Client: The site is a helical patch on a fungal cytidine deaminase, where lysines and glutamates sit among a few hydrophobic side chains and a glycine. How does a binder cover the greasy parts while accommodating the charges?

The target sequence is: MSIPKYTDHNEVTEEEFVKLKGSVIKAKSLAYCPYSKFRVGCTIITESGEFINGANVENASYGAGICAERTAIVKAVSEGQTQFKAIAISGDTKNPITPCGICRQFIREFAPDIPVFMFNEDGEFIKVYLHDLLPLSFGPEDLGVRVSK

The starting binder, a 93-residue minibinder, is: DYEEKVITIEFESDDEEEQYEEIVEELRENGVDGFSDELIEKIAEDYLSGETISLKESRELYSRFSKNIDDYFVDIFKKNGKAVLVLIIWVRK

Here is the predicted structure of the unmutated complex.
């Protein structure tokens, strides 16, 4: 059984989408991945309209590496931004790249219903919603915490 | 570190020759210092021909023609039935 996939980008303006596409490709180009040579970039658009880039940073001890999505999110949070309206991910793959399970949970903490734009190496994309990537997910409300604004 | 510059062209016409001239004029007037006419014309030709400029390939091309440009990205979209070109330039600080 497959999850719903979309090709629209109604959550963002056309200008925002073009910038998102360009920014995520730029972010990917900055990846540090000497071991796998697999580049991944991530760009977040905040509710305030700010674009925040991240890329994967590998480590010789593989468990010490950090994915592009977590890099972008920790940067955003460290700059005081916790309200996200869209996220894009780009990788060097023929099919649109998908976030790993750790990154899905990391995104869910802040934005359980966010549109996730997944790009392939040619700039083609699909959109899925995070709640379809991580159904019945554990979140702040399960621990009695209000959802971040 | 990079500074981002965004150039947007809202085309008044669907005529490709007029669009080419608008791109060239806008880049000459509002582009980054050191844009050569050769680079400007290349960007306009590649975009209007429908060729996708990869960031890797574009970065090397830009470095050859402008030493303060780290990378660029160009794409087009529709707004109210009119074509709009967006060029994003990352300039080294």
């Amino acid at each position: 059984m497959s999850i719903p996939k979309y090709t629209d980008h109604n959550e963002v303006t056309e200008e925002e989408f073009v910038k998102l596409k360009g920014s995520v490709i730029k972010a990917k180009s900055l990846a540090y991945c000497p071991y796998s040579k697999f580049r991944v970039g991530c760009t977040i658009i905040t509710e305030s309209g700010e674009f925040i880039n991240g890329a994967n940073v590998e480590n010789a001890s593989y468990g010490a590496g950090i994915c592009a999505e977590r890099t972008a999110i920790v940067k955003a949070v460290s700059e005081g931004q916790t309200q996200f309206k869209a996220i894009a991910i780009s990788g060097d793959t023929k099919n649109p790249i998908t976030p790993c399970g750790i990154c899905r949970q990391f995104i869910r903490e802040f934005a359980p219903d966010i549109p996730v734009f997944m790009f392939n190496e040619d700039g083609e994309f699909i959109k899925v919603y995070l709640h379809d990537l991580l159904p019945l997910s554990f979140g702040p409300e399960d621990l009695g915490v209000r959802v971040s604004k | 570190d990079y500074e981002e510059k965004v150039i947007t062209i809202e085309f008044e016409s669907d005529d490709e020759e007029e669009q080419y001239e608008e791109i060239v004029e806008e880049l000459r007037e509002n582009g980054v210092d050191g844009f050569s006419d050769e680079l400007i014309e290349k960007i306009a030709e590649d975009y209007l021909s429908g060729e996708t400029i990869s960031l890797k390939e574009s970065r090397e091309l830009y470095s050859r023609f402008s030493k303060n440009i780290d990378d660029y990205f160009v794409d087009i979209f529709k707004k109210n039935g009119k074509a709009v070109l967006v060029l994003i330039i990352w300039v080294r600080k």

Consultant: We can weigh each trial against the incumbent, the best design so far. All structures and binding outcomes here are computed, not measured.

Client: The first trial puts glycine in place of the binder's Leu55, a helix residue that grazes the target's Ile25. Is that a predicted improvement or a regression?

Consultant: Neither; it performs about on par, so the incumbent stays. Gly55 still grazes Ile25, and the binder's Phe73 now rests against that residue, perhaps compensating for the missing side chain.

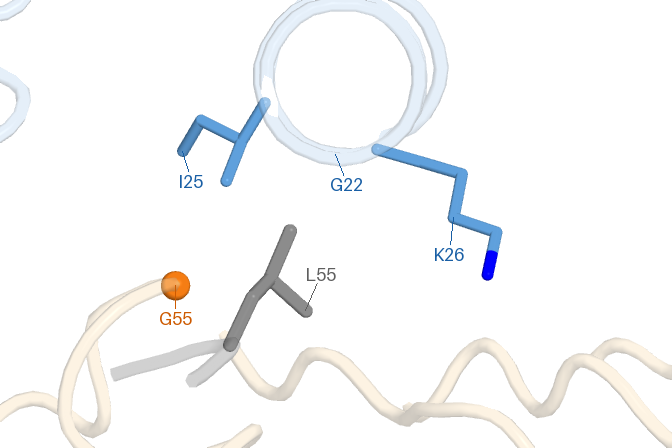
Glycine in place of Leu55 near the target's Gly22, Ile25 and Lys26, with the old side chain gray, the new residue orange and the target blue. Only one of the repeated predictions is pictured each time, with dashes for its possible hydrogen bonds; the discussion ignores those that don't recur across predictions.

Client: What would you expect from serine in place of Asp71? That second-strand aspartate lies against the target's Lys26 and forms a salt bridge with it.

Consultant: It is predicted to strengthen binding, and this becomes the incumbent. Ser71 hydrogen-bonds to Lys26. The binder's Asp70 already pairs with that lysine, so a small neutral partner may suit it better than a second carboxylate.

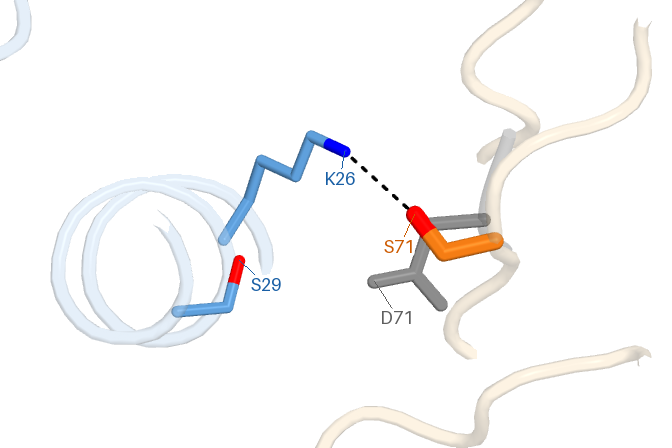
Serine in place of Asp71, with the target's Lys26 and Ser29.

Client: Take arginine in place of Glu4 and tryptophan in place of Phe73. The first-strand glutamate pairs with the target's Lys19; the second-strand phenylalanine covers its Lys21, Gly22 and Ile25. Does the variant bind more tightly in the model?

Consultant: No; predicted binding is far weaker, with no dependable pose. Arginine could repel Lys19 and tryptophan could crowd the helix, but this trial cannot separate the two.

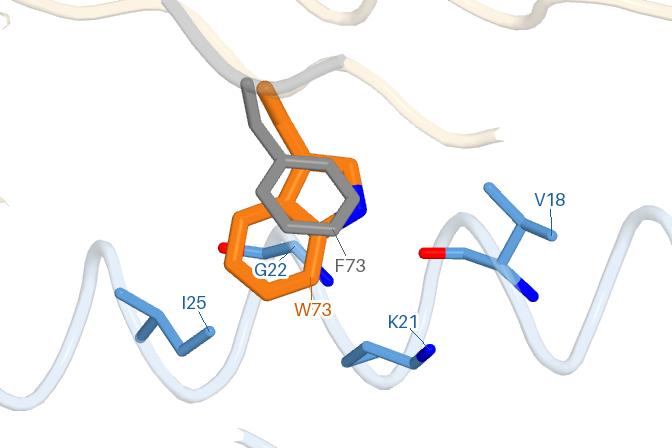
Tryptophan in place of Phe73, overlaid on the incumbent's pose, with the target's Val18, Lys21, Gly22 and Ile25.

Client: Now leucine in place of Glu4, tyrosine in place of Phe77, leucine in place of Ile88 and valine in place of Trp90. On the target, these strand residues respectively meet Lys19; Glu14, Glu15 and Val18; Lys19 again; and Gly22 and Lys26. Predicted gain, loss or neutral?

Consultant: A large loss, and the binder's placement becomes uncertain. Removing a salt bridge and a broad aromatic surface could both hurt, though no single substitution can be blamed.

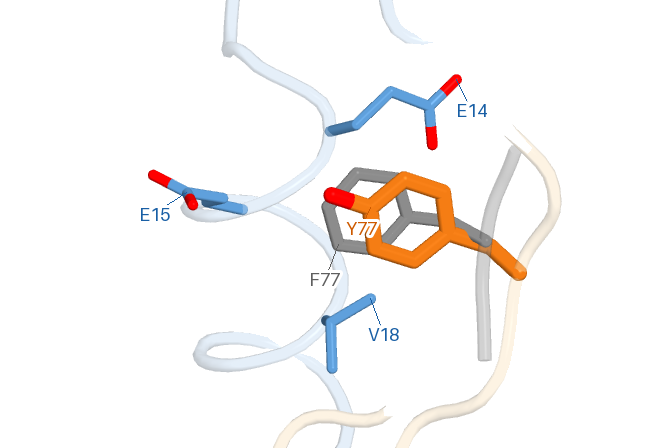
Tyrosine in place of Phe77, overlaid on the incumbent's pose, with the target's Glu14, Glu15 and Val18.

Client: Is glutamine in place of Asp46, with alanine in place of Tyr62, a computed improvement or a regression? Both are helix positions without steady target contact.

Consultant: An improvement, and both are carried forward. Neither new residue contacts the target steadily, so the contacts do not explain it.

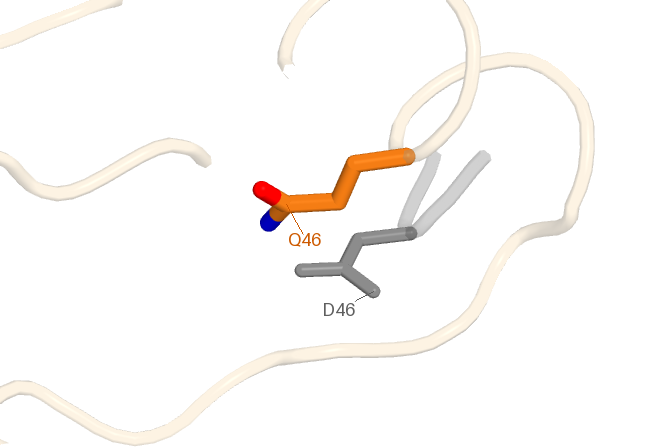
Glutamine in place of Asp46, with no target residue close enough to draw.

Client: What do you expect from aspartate in place of Glu4 and asparagine in place of Asp70? Glu4 only brushes the target's Lys19 and Ser23 in this incumbent, while Asp70 forms a salt bridge with its Lys26.

Consultant: Binding is expected to be much weaker; no reliable pose emerges. Neutralizing the partner of Lys26 is a plausible cause, but the shorter acid at position 4 may also contribute.

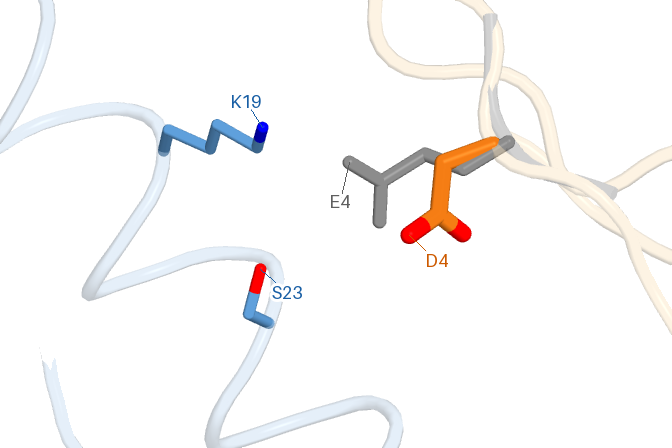
Aspartate in place of Glu4, overlaid on the incumbent's pose, with the target's Lys19 and Ser23.

Client: In the third helix, consider glutamate in place of Arg59 and tyrosine in place of Phe65. The arginine sits near the target's Lys26, and the phenylalanine has no lasting contact. Is binding predicted to be tighter?

Consultant: Yes, and the pair joins the incumbent. Neither new residue holds a steady contact. Relief of repulsion between Arg59 and Lys26 is a reasonable inference, although Tyr65 may share the credit.

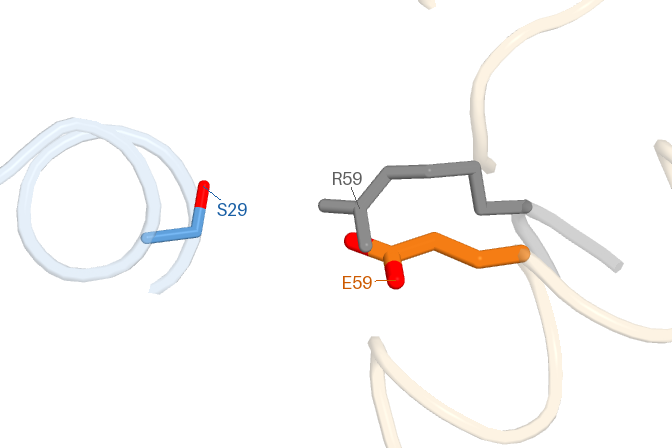
Glutamate in place of Arg59, with the target's Ser29.

Client: Next come arginine in place of Leu55, glycine in place of Asp70, leucine in place of Phe73 and tyrosine in place of Phe77. On the target, Leu55 now rests on Ile25 and Lys26, Asp70 pairs with Lys26, Phe73 covers Lys21 and Gly22, and Phe77 meets Glu14 and Glu15. How would you label the prediction?

Consultant: A large loss, with no trustworthy pose. Adding positive charge near Lys26 while removing its acidic partner looks unfavorable, but both phenylalanines change too, so the cause is unresolved.

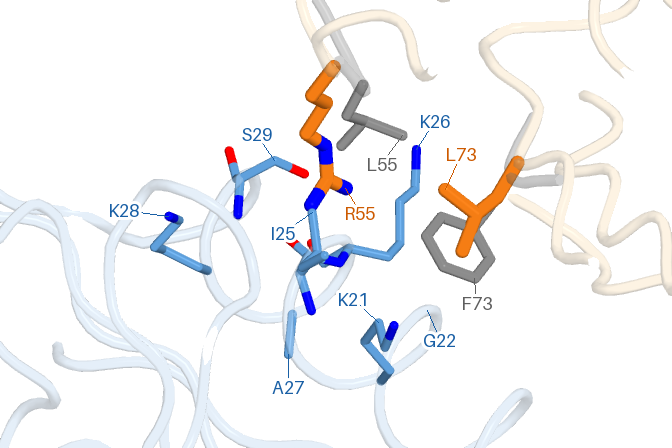
Arginine in place of Leu55 and leucine in place of Phe73, overlaid on the incumbent's pose, with target residues including Lys21, Gly22, Ile25 and Lys26.

Client: Is threonine in place of Glu4, with methionine in place of Phe77, an improvement or a regression in the model? Here Glu4 bridges to the target's Lys19, and Phe77 lies against its Glu14 and Glu15.

Consultant: A large regression, leaving the docking uncertain. Threonine cannot form the salt bridge and methionine lacks the flat ring; either might matter.

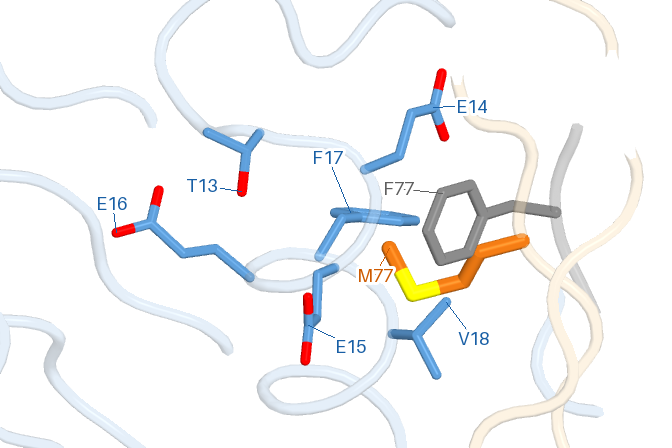
Methionine in place of Phe77, overlaid on the incumbent's pose, with target residues including Glu14, Glu15 and Val18.

Client: What would you expect from histidine in place of Tyr2 and isoleucine in place of Phe77? The first-strand tyrosine leans on the target's Lys26 and Leu30, and the phenylalanine on its Glu14 and Glu15.

Consultant: The pair is predicted to weaken binding greatly. His2 only skims Lys26 and Leu30, Ile77 contacts Glu14 and Val18, and the binder's Thr8 loses its hydrogen bond to the target's Glu15. Smaller side chains may loosen both ends of the interface.

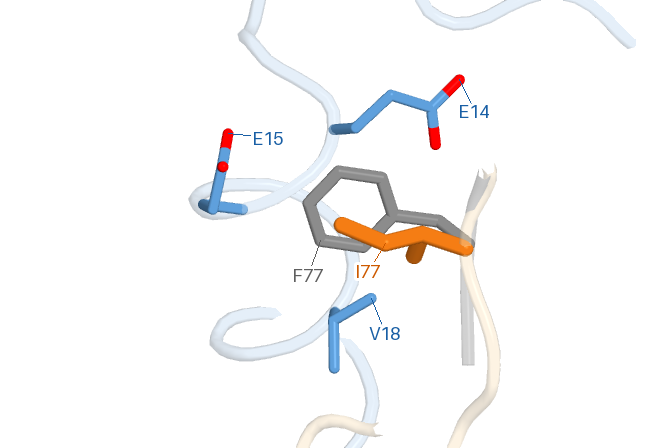
Isoleucine in place of Phe77, with the target's Glu14, Glu15 and Val18.

Client: Consider asparagine in place of the binder's Glu21, lysine in place of Glu51, serine in place of Ile76 and leucine in place of Ile88. The first three, in a helix, a loop and a strand, lack steady contacts; Ile88 touches the target's Lys19. Is modelled binding tighter?

Consultant: Yes, and all four enter the incumbent. Leu88 reaches the target's Gly22 as well as Lys19, Ser76 grazes its Val18, and the other two make no steady contact. Leucine may fill the space over the glycine better, though its effect is not isolated. The binder's Glu4 loses its salt bridge, suggesting that pairing is dispensable here.

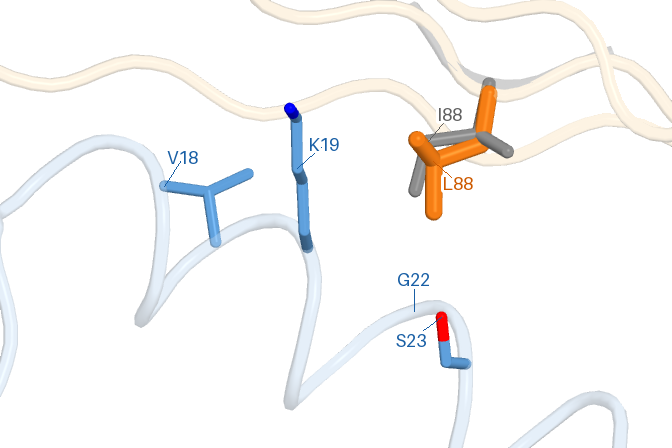
Leucine in place of Ile88, with the target's Val18, Lys19, Gly22 and Ser23.

Client: Is isoleucine in place of Leu61, with lysine in place of Asn68, a predicted gain, loss or neutral? These helix and loop residues have no steady hold on the target.

Consultant: Neutral, so neither is kept. The replacements make no steady contact either, which fits the similar outcome.

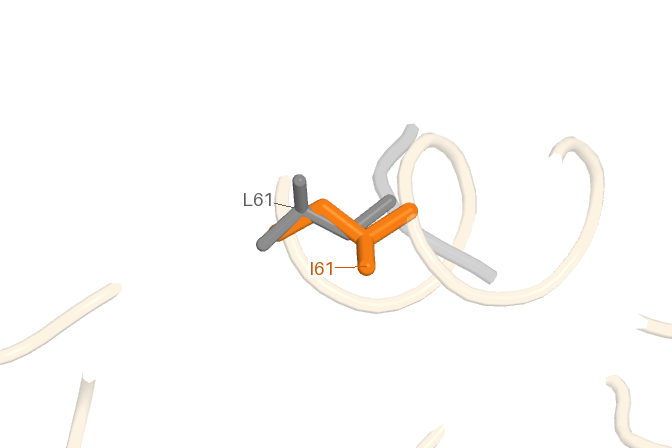
Isoleucine in place of Leu61, with no target residue near enough to show.

Client: Take glutamate in place of Val6 and tyrosine in place of Phe77. The first-strand valine rests against the target's Lys19, and the phenylalanine against its Glu14 and Glu15. Predicted improvement or regression?

Consultant: A regression. Glu6 keeps the contact with Lys19 and adds a salt bridge, but also approaches the like-charged Glu15. Tyr77 meets the target's Glu14, Glu15 and Val18, while the binder's Thr8 loses its hydrogen bond. Repulsion may outweigh the new bridge, though the tyrosine could also be responsible.

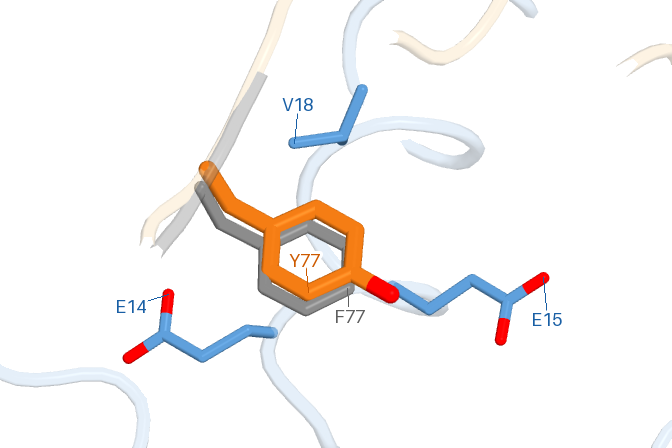
Tyrosine in place of Phe77, with the target's Glu14, Glu15 and Val18.

Client: What do you expect from methionine in place of Leu55 and valine in place of Leu88? Leu55 contacts the target's Ile25 and Lys26, and Leu88 its Lys19 and Gly22.

Consultant: Binding is predicted to weaken. Met55 keeps both contacts and the binder's Phe73 gains the target's Val18, but Val88 hardly reaches Lys19 and loses Gly22. The shorter valine is the likelier culprit.

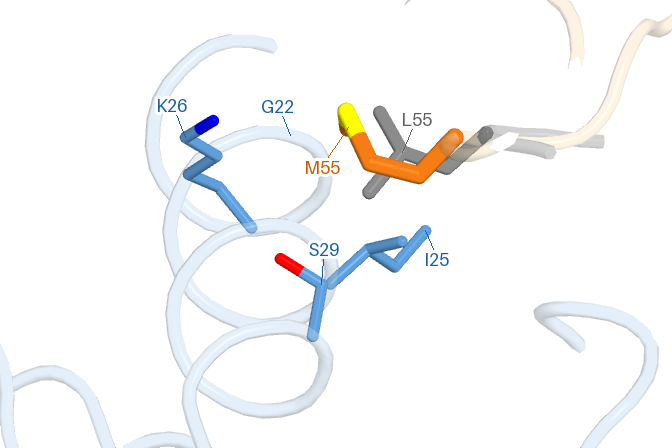
Methionine in place of Leu55, with the target's Gly22, Ile25, Lys26 and Ser29.

Client: Is tryptophan in place of Phe73, on its own, predicted to bind more tightly? The phenylalanine covers the target's Lys21 and Gly22.

Consultant: No; computed binding is far weaker. Trp73 keeps Gly22 but trades Lys21 for Ile25, and the binder's Phe77 picks up the target's Val18. The larger ring probably fits poorly against this stretch of helix, which may also help explain the earlier variant containing it.

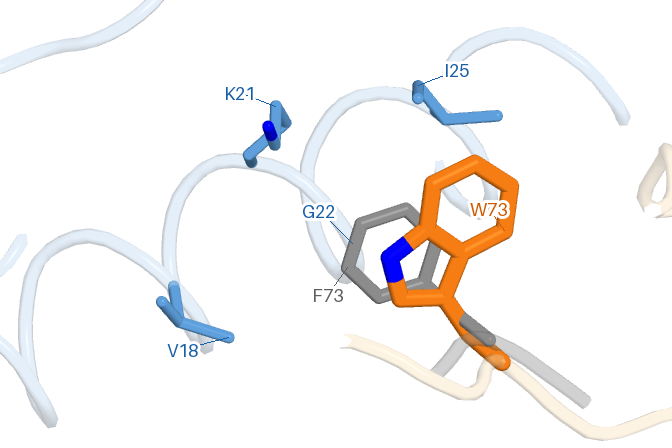
Tryptophan in place of Phe73, with the target's Val18, Lys21, Gly22 and Ile25.

Client: Which design is best overall?

Consultant: The incumbent carrying Asn21, Gln46, Lys51, Glu59, Ala62, Tyr65, Ser71, Ser76 and Leu88. It is predicted to bind far better than the start, with a confidently modelled interface.

Its sequence is: DYEEKVITIEFESDDEEEQYNEIVEELRENGVDGFSDELIEKIAEQYLSGKTISLKESEELASRYSKNIDSYFVDSFKKNGKAVLVLLIWVRK

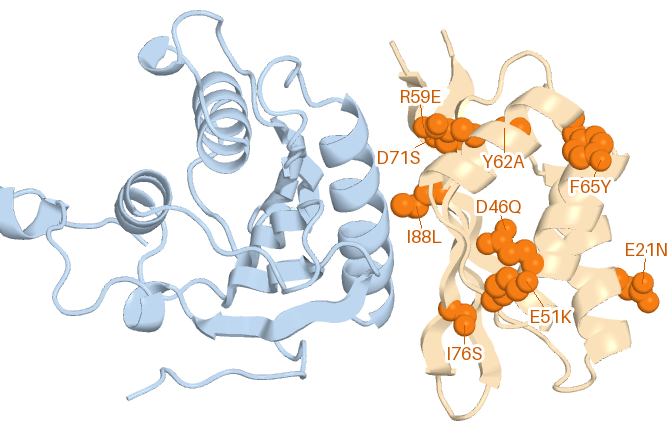
The final complex, with the target pale blue, the binder pale orange and side chains that differ from the start as orange spheres.

Client: What does this target want from a binder?

Consultant: The predictions favor a hydrophobic sheet face over the target's Val18, Gly22 and lysine stems. The binder supplies Phe73, Leu88 and Trp90 around the glycine, Val86 on Val18, and Val6 on Lys19. Its Tyr2 and Phe77 cover the two ends, with Leu55 on the target's Ile25.

They also favor well-placed polar partners: the binder's Asp70 and Ser71 for the target's Lys26, Asp75 for Lys21, and Thr8 for Glu15.

The clearest thing to avoid is tryptophan at binder position 73. On evidence from combined substitutions, the predictions also disfavor replacing Phe77 or Asp70, shortening Leu88, and placing positive charge near the target's Lys26 or an acid near its Glu15.